# Side-chain swaps in a minibinder for a DUF3168 protein

The starting design is a 63-residue minibinder, with two helices and a short strand, set against a DUF3168 domain-containing protein from Neomegalonema.

Target: MTAALSWPLHRAIFARLSSFPALTSALGGPGRIFDAPPHADRPGAPRPPYLVMGDETTEVWDAQGHSGALHRLSFEIWSRGRGFSEAKSILSALCDALDDPPLILARGRLIHLRFESSETQREEQGETRRIRAVFSARVEDDES

Starting design: MKKKLTRKEYLEAVLKFYDETYKKYYEKIAKKAKKGKKRTYKIKNPGFFYYFILELEKLRKKN

In silico complex, binder last:
Amino acid sequence: MTAALSWPLHRAIFARLSSFPALTSALGGPGRIFDAPPHADRPGAPRPPYLVMGDETTEVWDAQGHSGALHRLSFEIWSRGRGFSEAKSILSALCDALDDPPLILARGRLIHLRFESSETQREEQGETRRIRAVFSARVEDDES
Amino acid sequence: MKKKLTRKEYLEAVLKFYDETYKKYYEKIAKKAKKGKKRTYKIKNPGFFYYFILELEKLRKKN
């Protein structure tokens, strides 16, 4: 049976991102990684920069005693700096954090984790920059 | 005086929340996709982790 390893992968990614000095420094601290955009209209809402771990789309496969999945992982980088310099610095740190060393999963094996694409947008009448970054992760389950 | 959270204590608290709450959310979605024999599934982040982070940041700032 094809097994989905979304949880072990998500946990390993969050732990890596939250402990990667270049990324947490570029964000201004470790408490700037979220799982949904902050509600900017609420009192005390954090101001950019921050990183949002976005939605995942996963395709599973099962063949000849192998099982695995291809995960498409989205991230959003929010920034209010002029231009895209701050946001692109954070994107660079995100890519570095996910590149080396390879992630070790509590279950399953990460075969590769690759940056696929990024797209920039201006939000809030040009005051806010957003970069959406997509990575792909191929994992295999150790169960035969 | 209450102590601020160290970086290590912050990470440990977040990972504990993940293991106790977010893990079950992910496993429920994967189990539902397996039961339905789906080859593709989507996990939408539920957003409740954000509020947990805000609560922890208050502890880091309080003295």

The binder's first helix lies along the target helix bearing W7, H10, R11 and F14. Its strand pairs with the target's around E56 and T58, and the following loop and second helix settle beside target F34 and D35. All structures and outcomes here come from computer prediction, with no experimental check. Each variant is compared with the parent, the best design so far.

1. R39D/Y41K/F48L scores far below the starting design, which remains the parent. Binder R39 and Y41 make backbone hydrogen bonds to target V60 and T58, and the tyrosine also packs against both. Losing that ring may undermine the strand pairing, but the variant has no reliable pose to inspect.

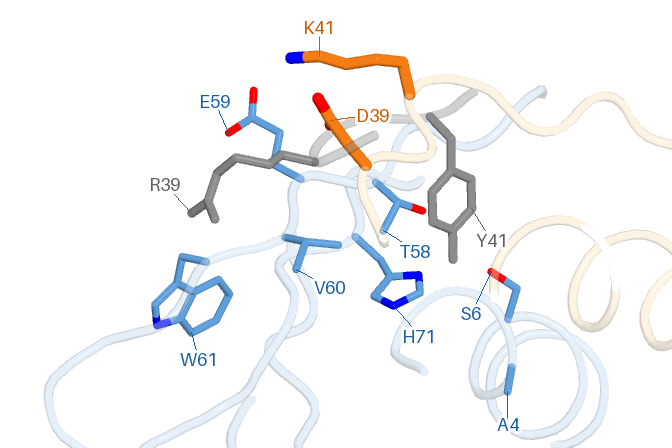
Y41K and R39D near target S6, T58 and V60, with old side chains gray, new ones orange and target residues blue. These views use one predicted model apiece and draw its polar contacts as dashes; the description keeps to bonds found in a majority of the models.

2. Y26F/K42Q/N45P/F49L scores above the parent and replaces it. Binder F26 still packs against target S6, W7 and H10, without the hydrogen bond to H10. Q42 turns a salt bridge with target D55 into a hydrogen bond. P45 gives up asparagine's hydrogen bonds and rests on target D35 and G54, while L49 fits against target F14 and F34. Proline may stiffen the loop, though no swap is isolated.

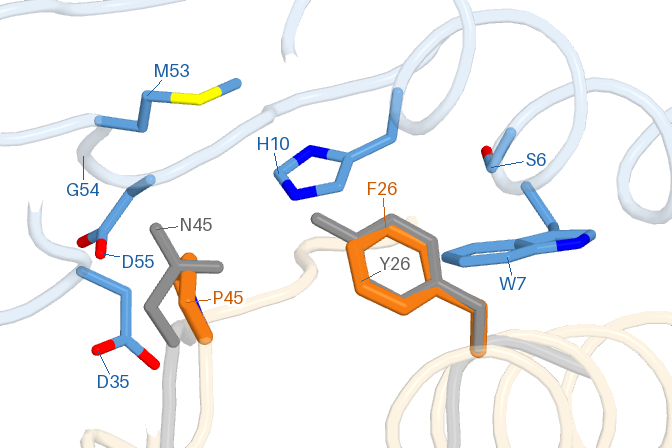
Y26F and N45P beside target W7, H10, D35 and G54.

3. With K23I/R39W/I43R/Y51E, the design scores far below the parent and has no dependable placement. In the parent, binder K23 leans on target W7, I43 pairs with and packs against target E56, and Y51 hydrogen-bonds to target H39. Arginine might seem to suit a neighboring glutamate, but position 43 may need something compact.

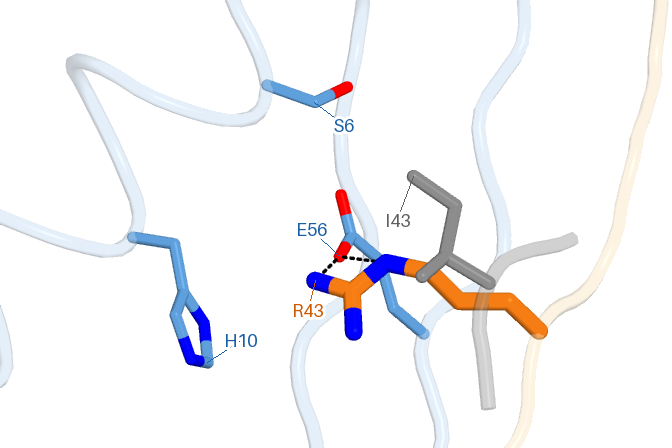
I43R among target S6, H10 and E56.

4. Y18L/P46N/Y50W also scores far below the parent. Binder Y18 packs against target W7, H10 and F14 and hydrogen-bonds to H10, a bond leucine cannot make. Tryptophan adds bulk where Y50 meets target F34, P38 and P46. Either could matter, but the pose is too uncertain to say.

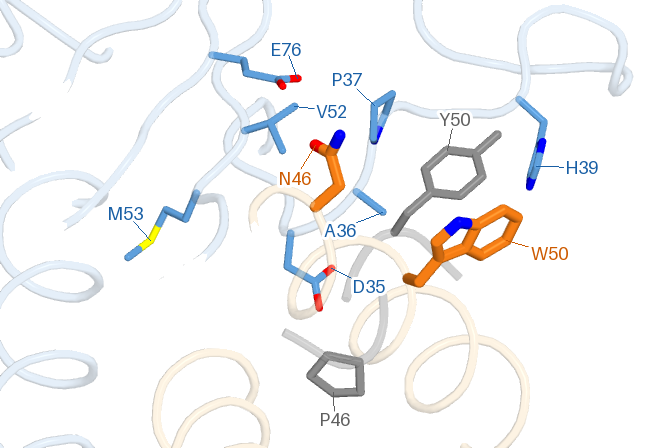
Y50W and P46N near target D35, P37 and H39, with the variant laid onto the parent's pose.

5. R7E/L11F/R39H/L49Y scores below the parent. Binder position 7 loses its contact with target P30, while H39 preserves the backbone bond to target V60. The larger F11 reaches target A15 and S18, and Y49 adds a hydrogen bond to the backbone of target I33. These added contacts do not explain the decline.

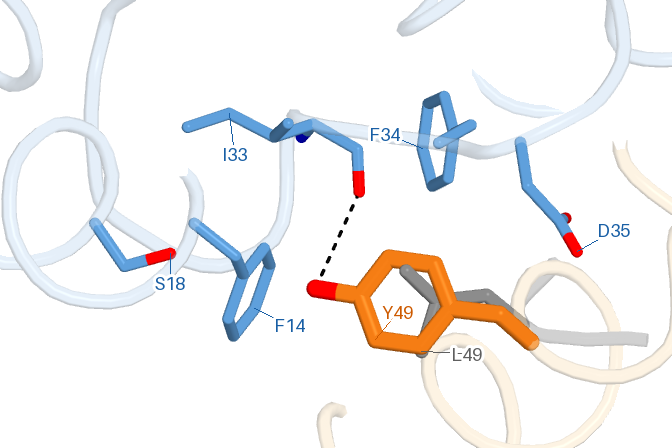
L49Y beside target F14, I33, F34 and D35.

6. The pair K23F/I43H scores far below the parent. Binder F23 still touches target W7, and H43 even adds a hydrogen bond to target E56. However, binder Y41 loses its bond to target S6 and L49 leaves target F34. A ring at position 43 may disturb the fit around the strand.

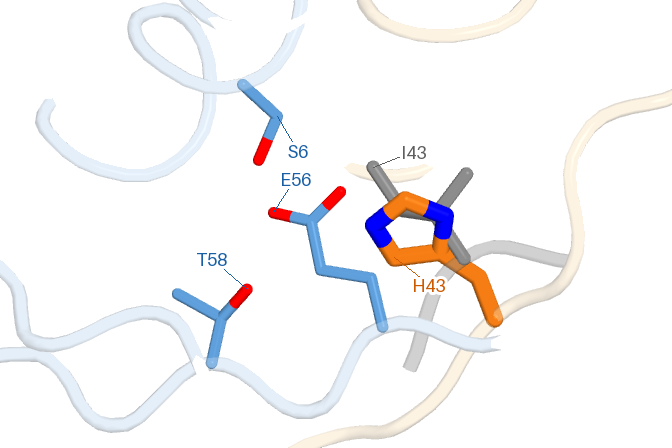
I43H among target S6, E56 and T58.

7. R7N/F26E/P46T/E55K scores below the parent. The swaps at binder positions 7, 46 and 55 change little directly. E26 hydrogen-bonds to target S6 and the W7 backbone but no longer packs on the W7 and H10 rings, and binder Y18 loses its bond to H10. This aromatic patch probably prefers nonpolar cover to a carboxylate.

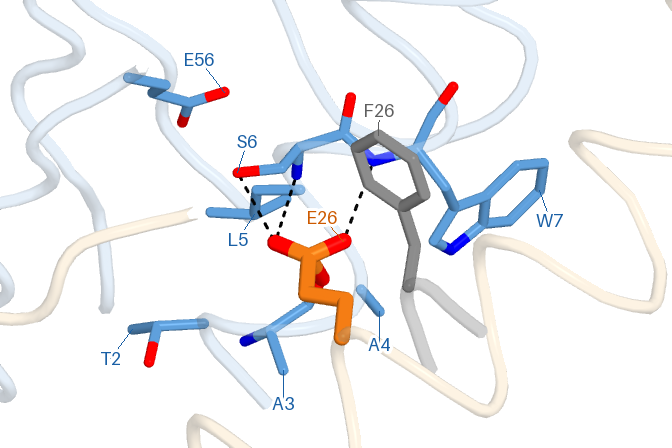
F26E beside target A4, S6 and W7.

8. R7D/K23Q/F26Y/Q42K scores about level with the parent, which is retained. Binder D7 and Q23 keep the contacts with target P30 and W7. The two reversions restore the hydrogen bond to target H10 and the salt bridge to target D55, so neither interaction appears decisive.

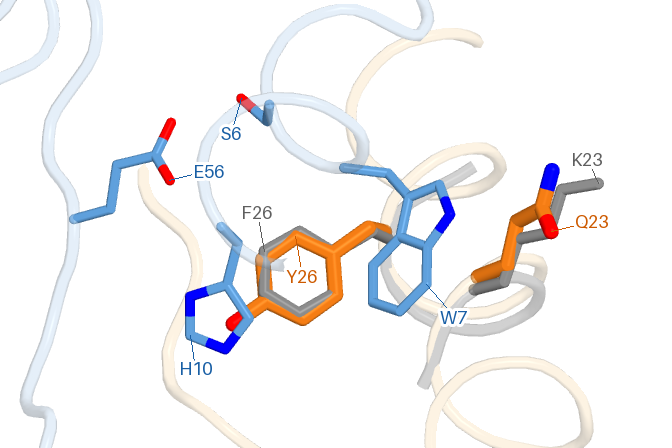
F26Y and K23Q near target S6, W7 and H10.

9. L11F/Y22F scores below the parent. Binder F22 still packs against target W7 and D35 but lacks the hydroxyl that bonded to D35. F11 again presses on target A15 and S18. Its presence in variant 5 as well makes bulk at position 11 a suspect, though the lost bond may contribute.

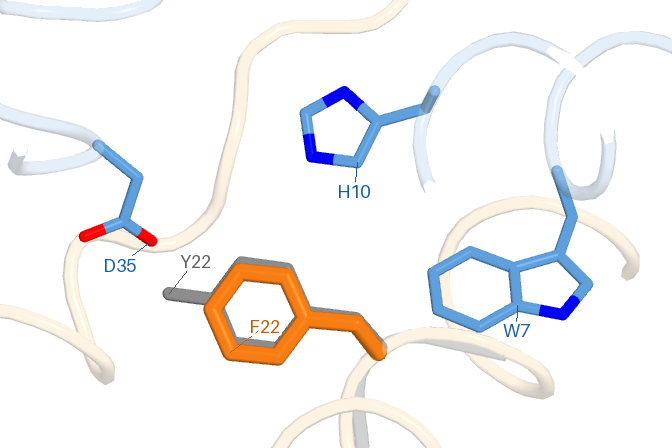
Y22F among target W7, H10 and D35.

10. R7D/Y50T scores above the parent, and both swaps carry forward. Binder D7 stays on target P30. T50 leaves target P46 but keeps F34 and P38, and gains hydrogen bonds to target D35 and the A36 backbone. A small polar residue plausibly nestles closer to this loop than tyrosine can. R7D also appeared in the level variant 8, which points toward Y50T without proving it.

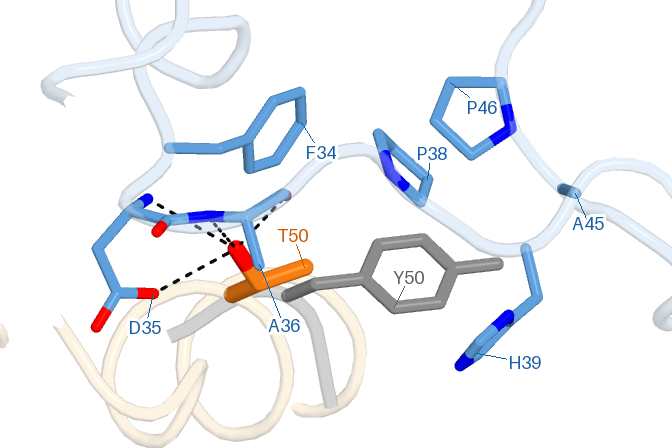
Y50T beside target F34, D35, A36 and P38.

11. The conservative pair K23R/I53L scores below the parent. Binder R23 meets target W7 as lysine does. Isoleucine at 53 touches target F14, G31 and F34, whereas leucine reaches only F34, suggesting that the position of the side chain's branch matters here.

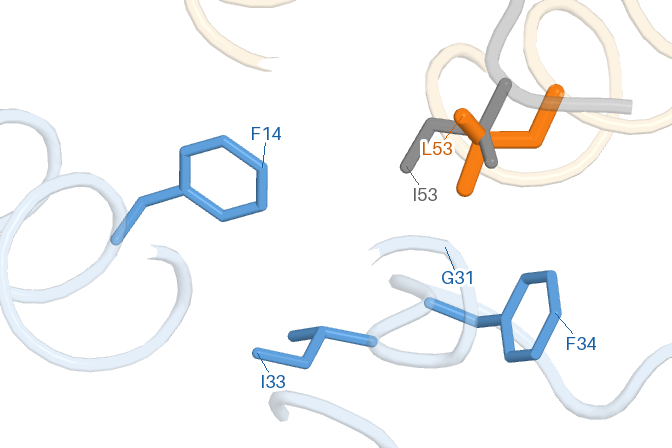
I53L among target F14, G31 and F34.

12. Y18N/Y22M/F26M/I43V scores above the parent and takes its place. Binder N18 keeps the hydrogen bond to target H10 with a much smaller side chain. M22 and M26 both pack against target W7 and H10, and flexible methionines may mold well to those rings. The bond from position 22 to target D35 disappears, so it is dispensable in this setting. V43 maintains the pairing with target E56.

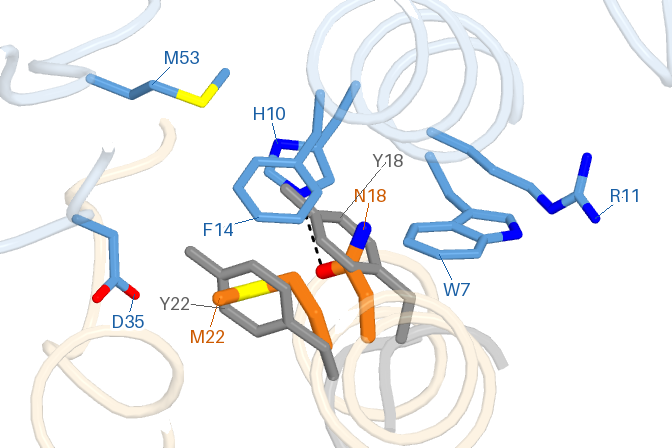
Y18N and Y22M near target W7, H10, F14 and D35.

13. Y10F/Q42T/T50E scores above the parent and becomes the new one. Binder F10 stays on target P30 and G31 without tyrosine's hydrogen bond, and T42 gives up the bond to target D55. E50 trades threonine's bonds to target D35 and A36 for bonds to the side chain and backbone of target H39. Glutamate's reach and hydrogen-bond acceptors may suit that histidine, although the three swaps cannot be separated.

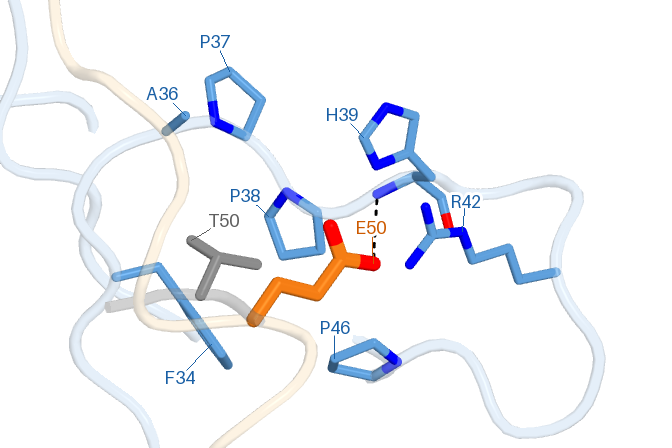
T50E beside target F34, P38 and H39.

14. L15F/N18M/K38I/R39E scores far below the parent, leaving no trustworthy pose. Methionine cannot replace binder N18's hydrogen bond to target H10, and phenylalanine may crowd target F14 and A15, where L15 sits. R39E also puts a like charge where arginine forms a salt bridge with target E59.

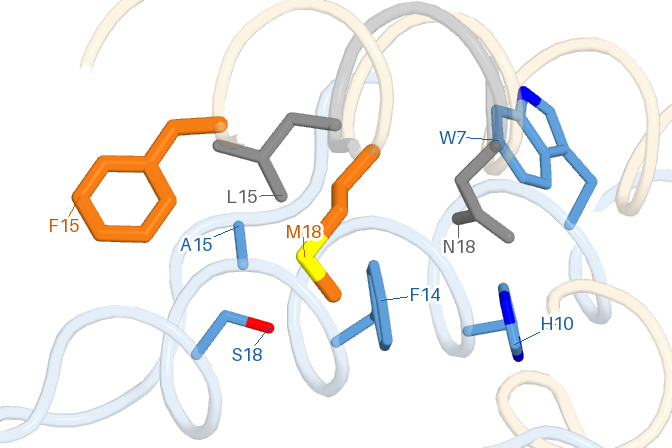
L15F and N18M near target H10, F14 and A15, with the variant laid onto the parent's pose.

15. For D19W/M22R/R39T/P45F, the result is far below the parent, and the binder finds no convincing position. The swaps remove the salt bridges from binder D19 to target R11 and from R39 to target E59. They also put a charge where M22 covers target W7 and H10, and a large ring where P45 meets target G54.

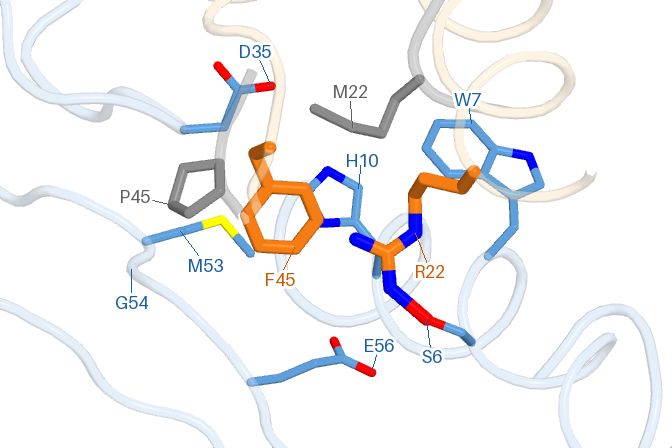
P45F and M22R near target W7, H10, D35 and G54.

16. L11I/V43F/P45I/I53Q scores far below the parent, with its placement unresolved. Phenylalanine at binder position 43, next to target E56, joins arginine and histidine as a larger residue found in a poor variant. Losing the loop proline, or putting polar glutamine against target G31 and F34, could also be responsible.

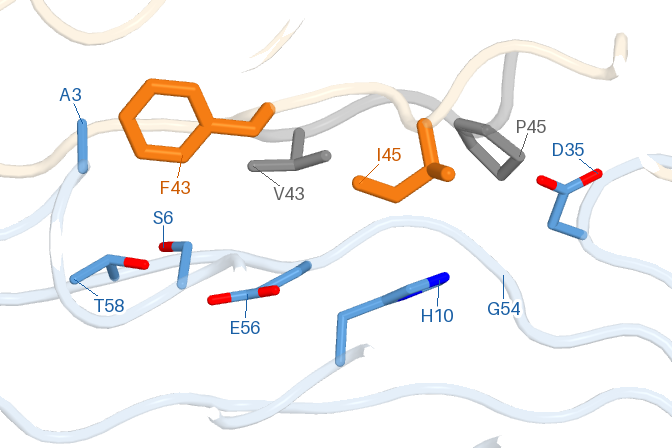
P45I and V43F near target D35, G54, E56 and T58.

17. F10H/N18D/M22Y/L54N scores far below the parent. Binder F10, which covers target P30 and G31, and L54, which touches target P46, both become polar. Position 18 gains a charge beside target H10, and tyrosine returns to 22. Without a credible pose, the cause stays open.

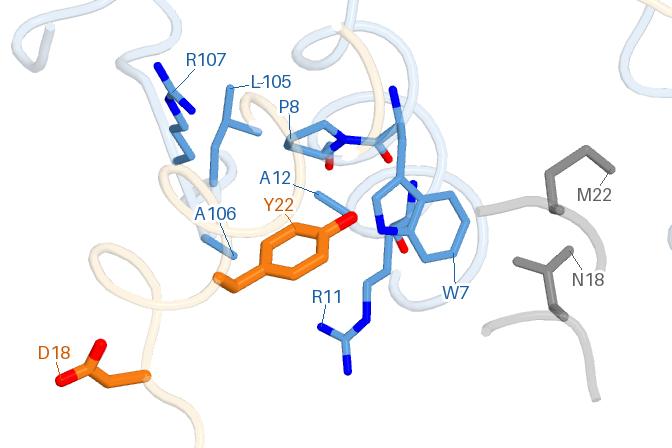
M22Y and N18D with target W7, P8 and R11, the variant laid onto the parent's pose.

18. K34L/P45R/G47R scores far below the parent despite new contacts. Binder L34 reaches target A4 and V60, R45 bonds through its backbone to target D55, and R47 reaches target A36, P37 and H39. Meanwhile binder R39 loses its salt bridge to target E59, and Y41 its bond to target A3. Replacing both proline and glycine may unsettle the loop's shape.

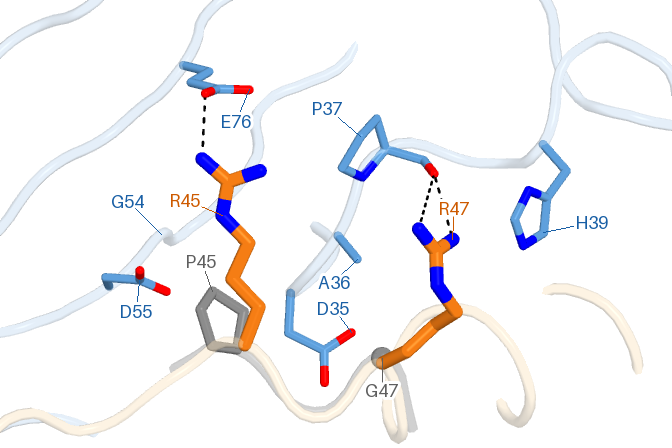
P45R and G47R near target D35, H39, G54 and D55.

The best design is variant 13, which accumulates the swaps of variants 2, 10, 12 and 13. It scores far above the start and has a confidently predicted interface.

Final design: MKKKLTDKEFLEAVLKFNDETMKKYMEKIAKKAKKGKKRTYTVKPPGFLEYFILELEKLRKKN

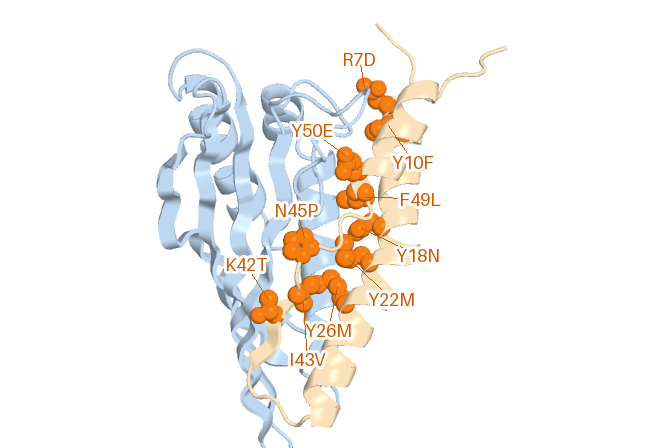
The final complex, with the target pale blue, the binder pale orange and side chains that differ from the start as orange spheres.

Because the swaps came in groups, the preferences at single positions are inferences. Along the target's W7, H10 and F14 face, the predictions favor nonpolar cover from binder L15, M22 and M26, a neutral hydrogen-bonding residue at 18 for target H10, and aspartate at 19 opposite target R11. Along the target strand, they favor backbone pairing supported by binder R39, Y41 and a compact, branched residue at 43. Around target D35, they favor a loop with binder P45 and G47, followed by leucine at 49 and isoleucine at 53 against target F34, and a polar residue at 50, best so far a glutamate reaching target H39.

The predictions discourage bulk at binder positions 11 and 43, charge at 22 and 26, and replacing the loop's proline or glycine. Extra contacts alone are a poor guide, since several variants gain them and still score below their parent.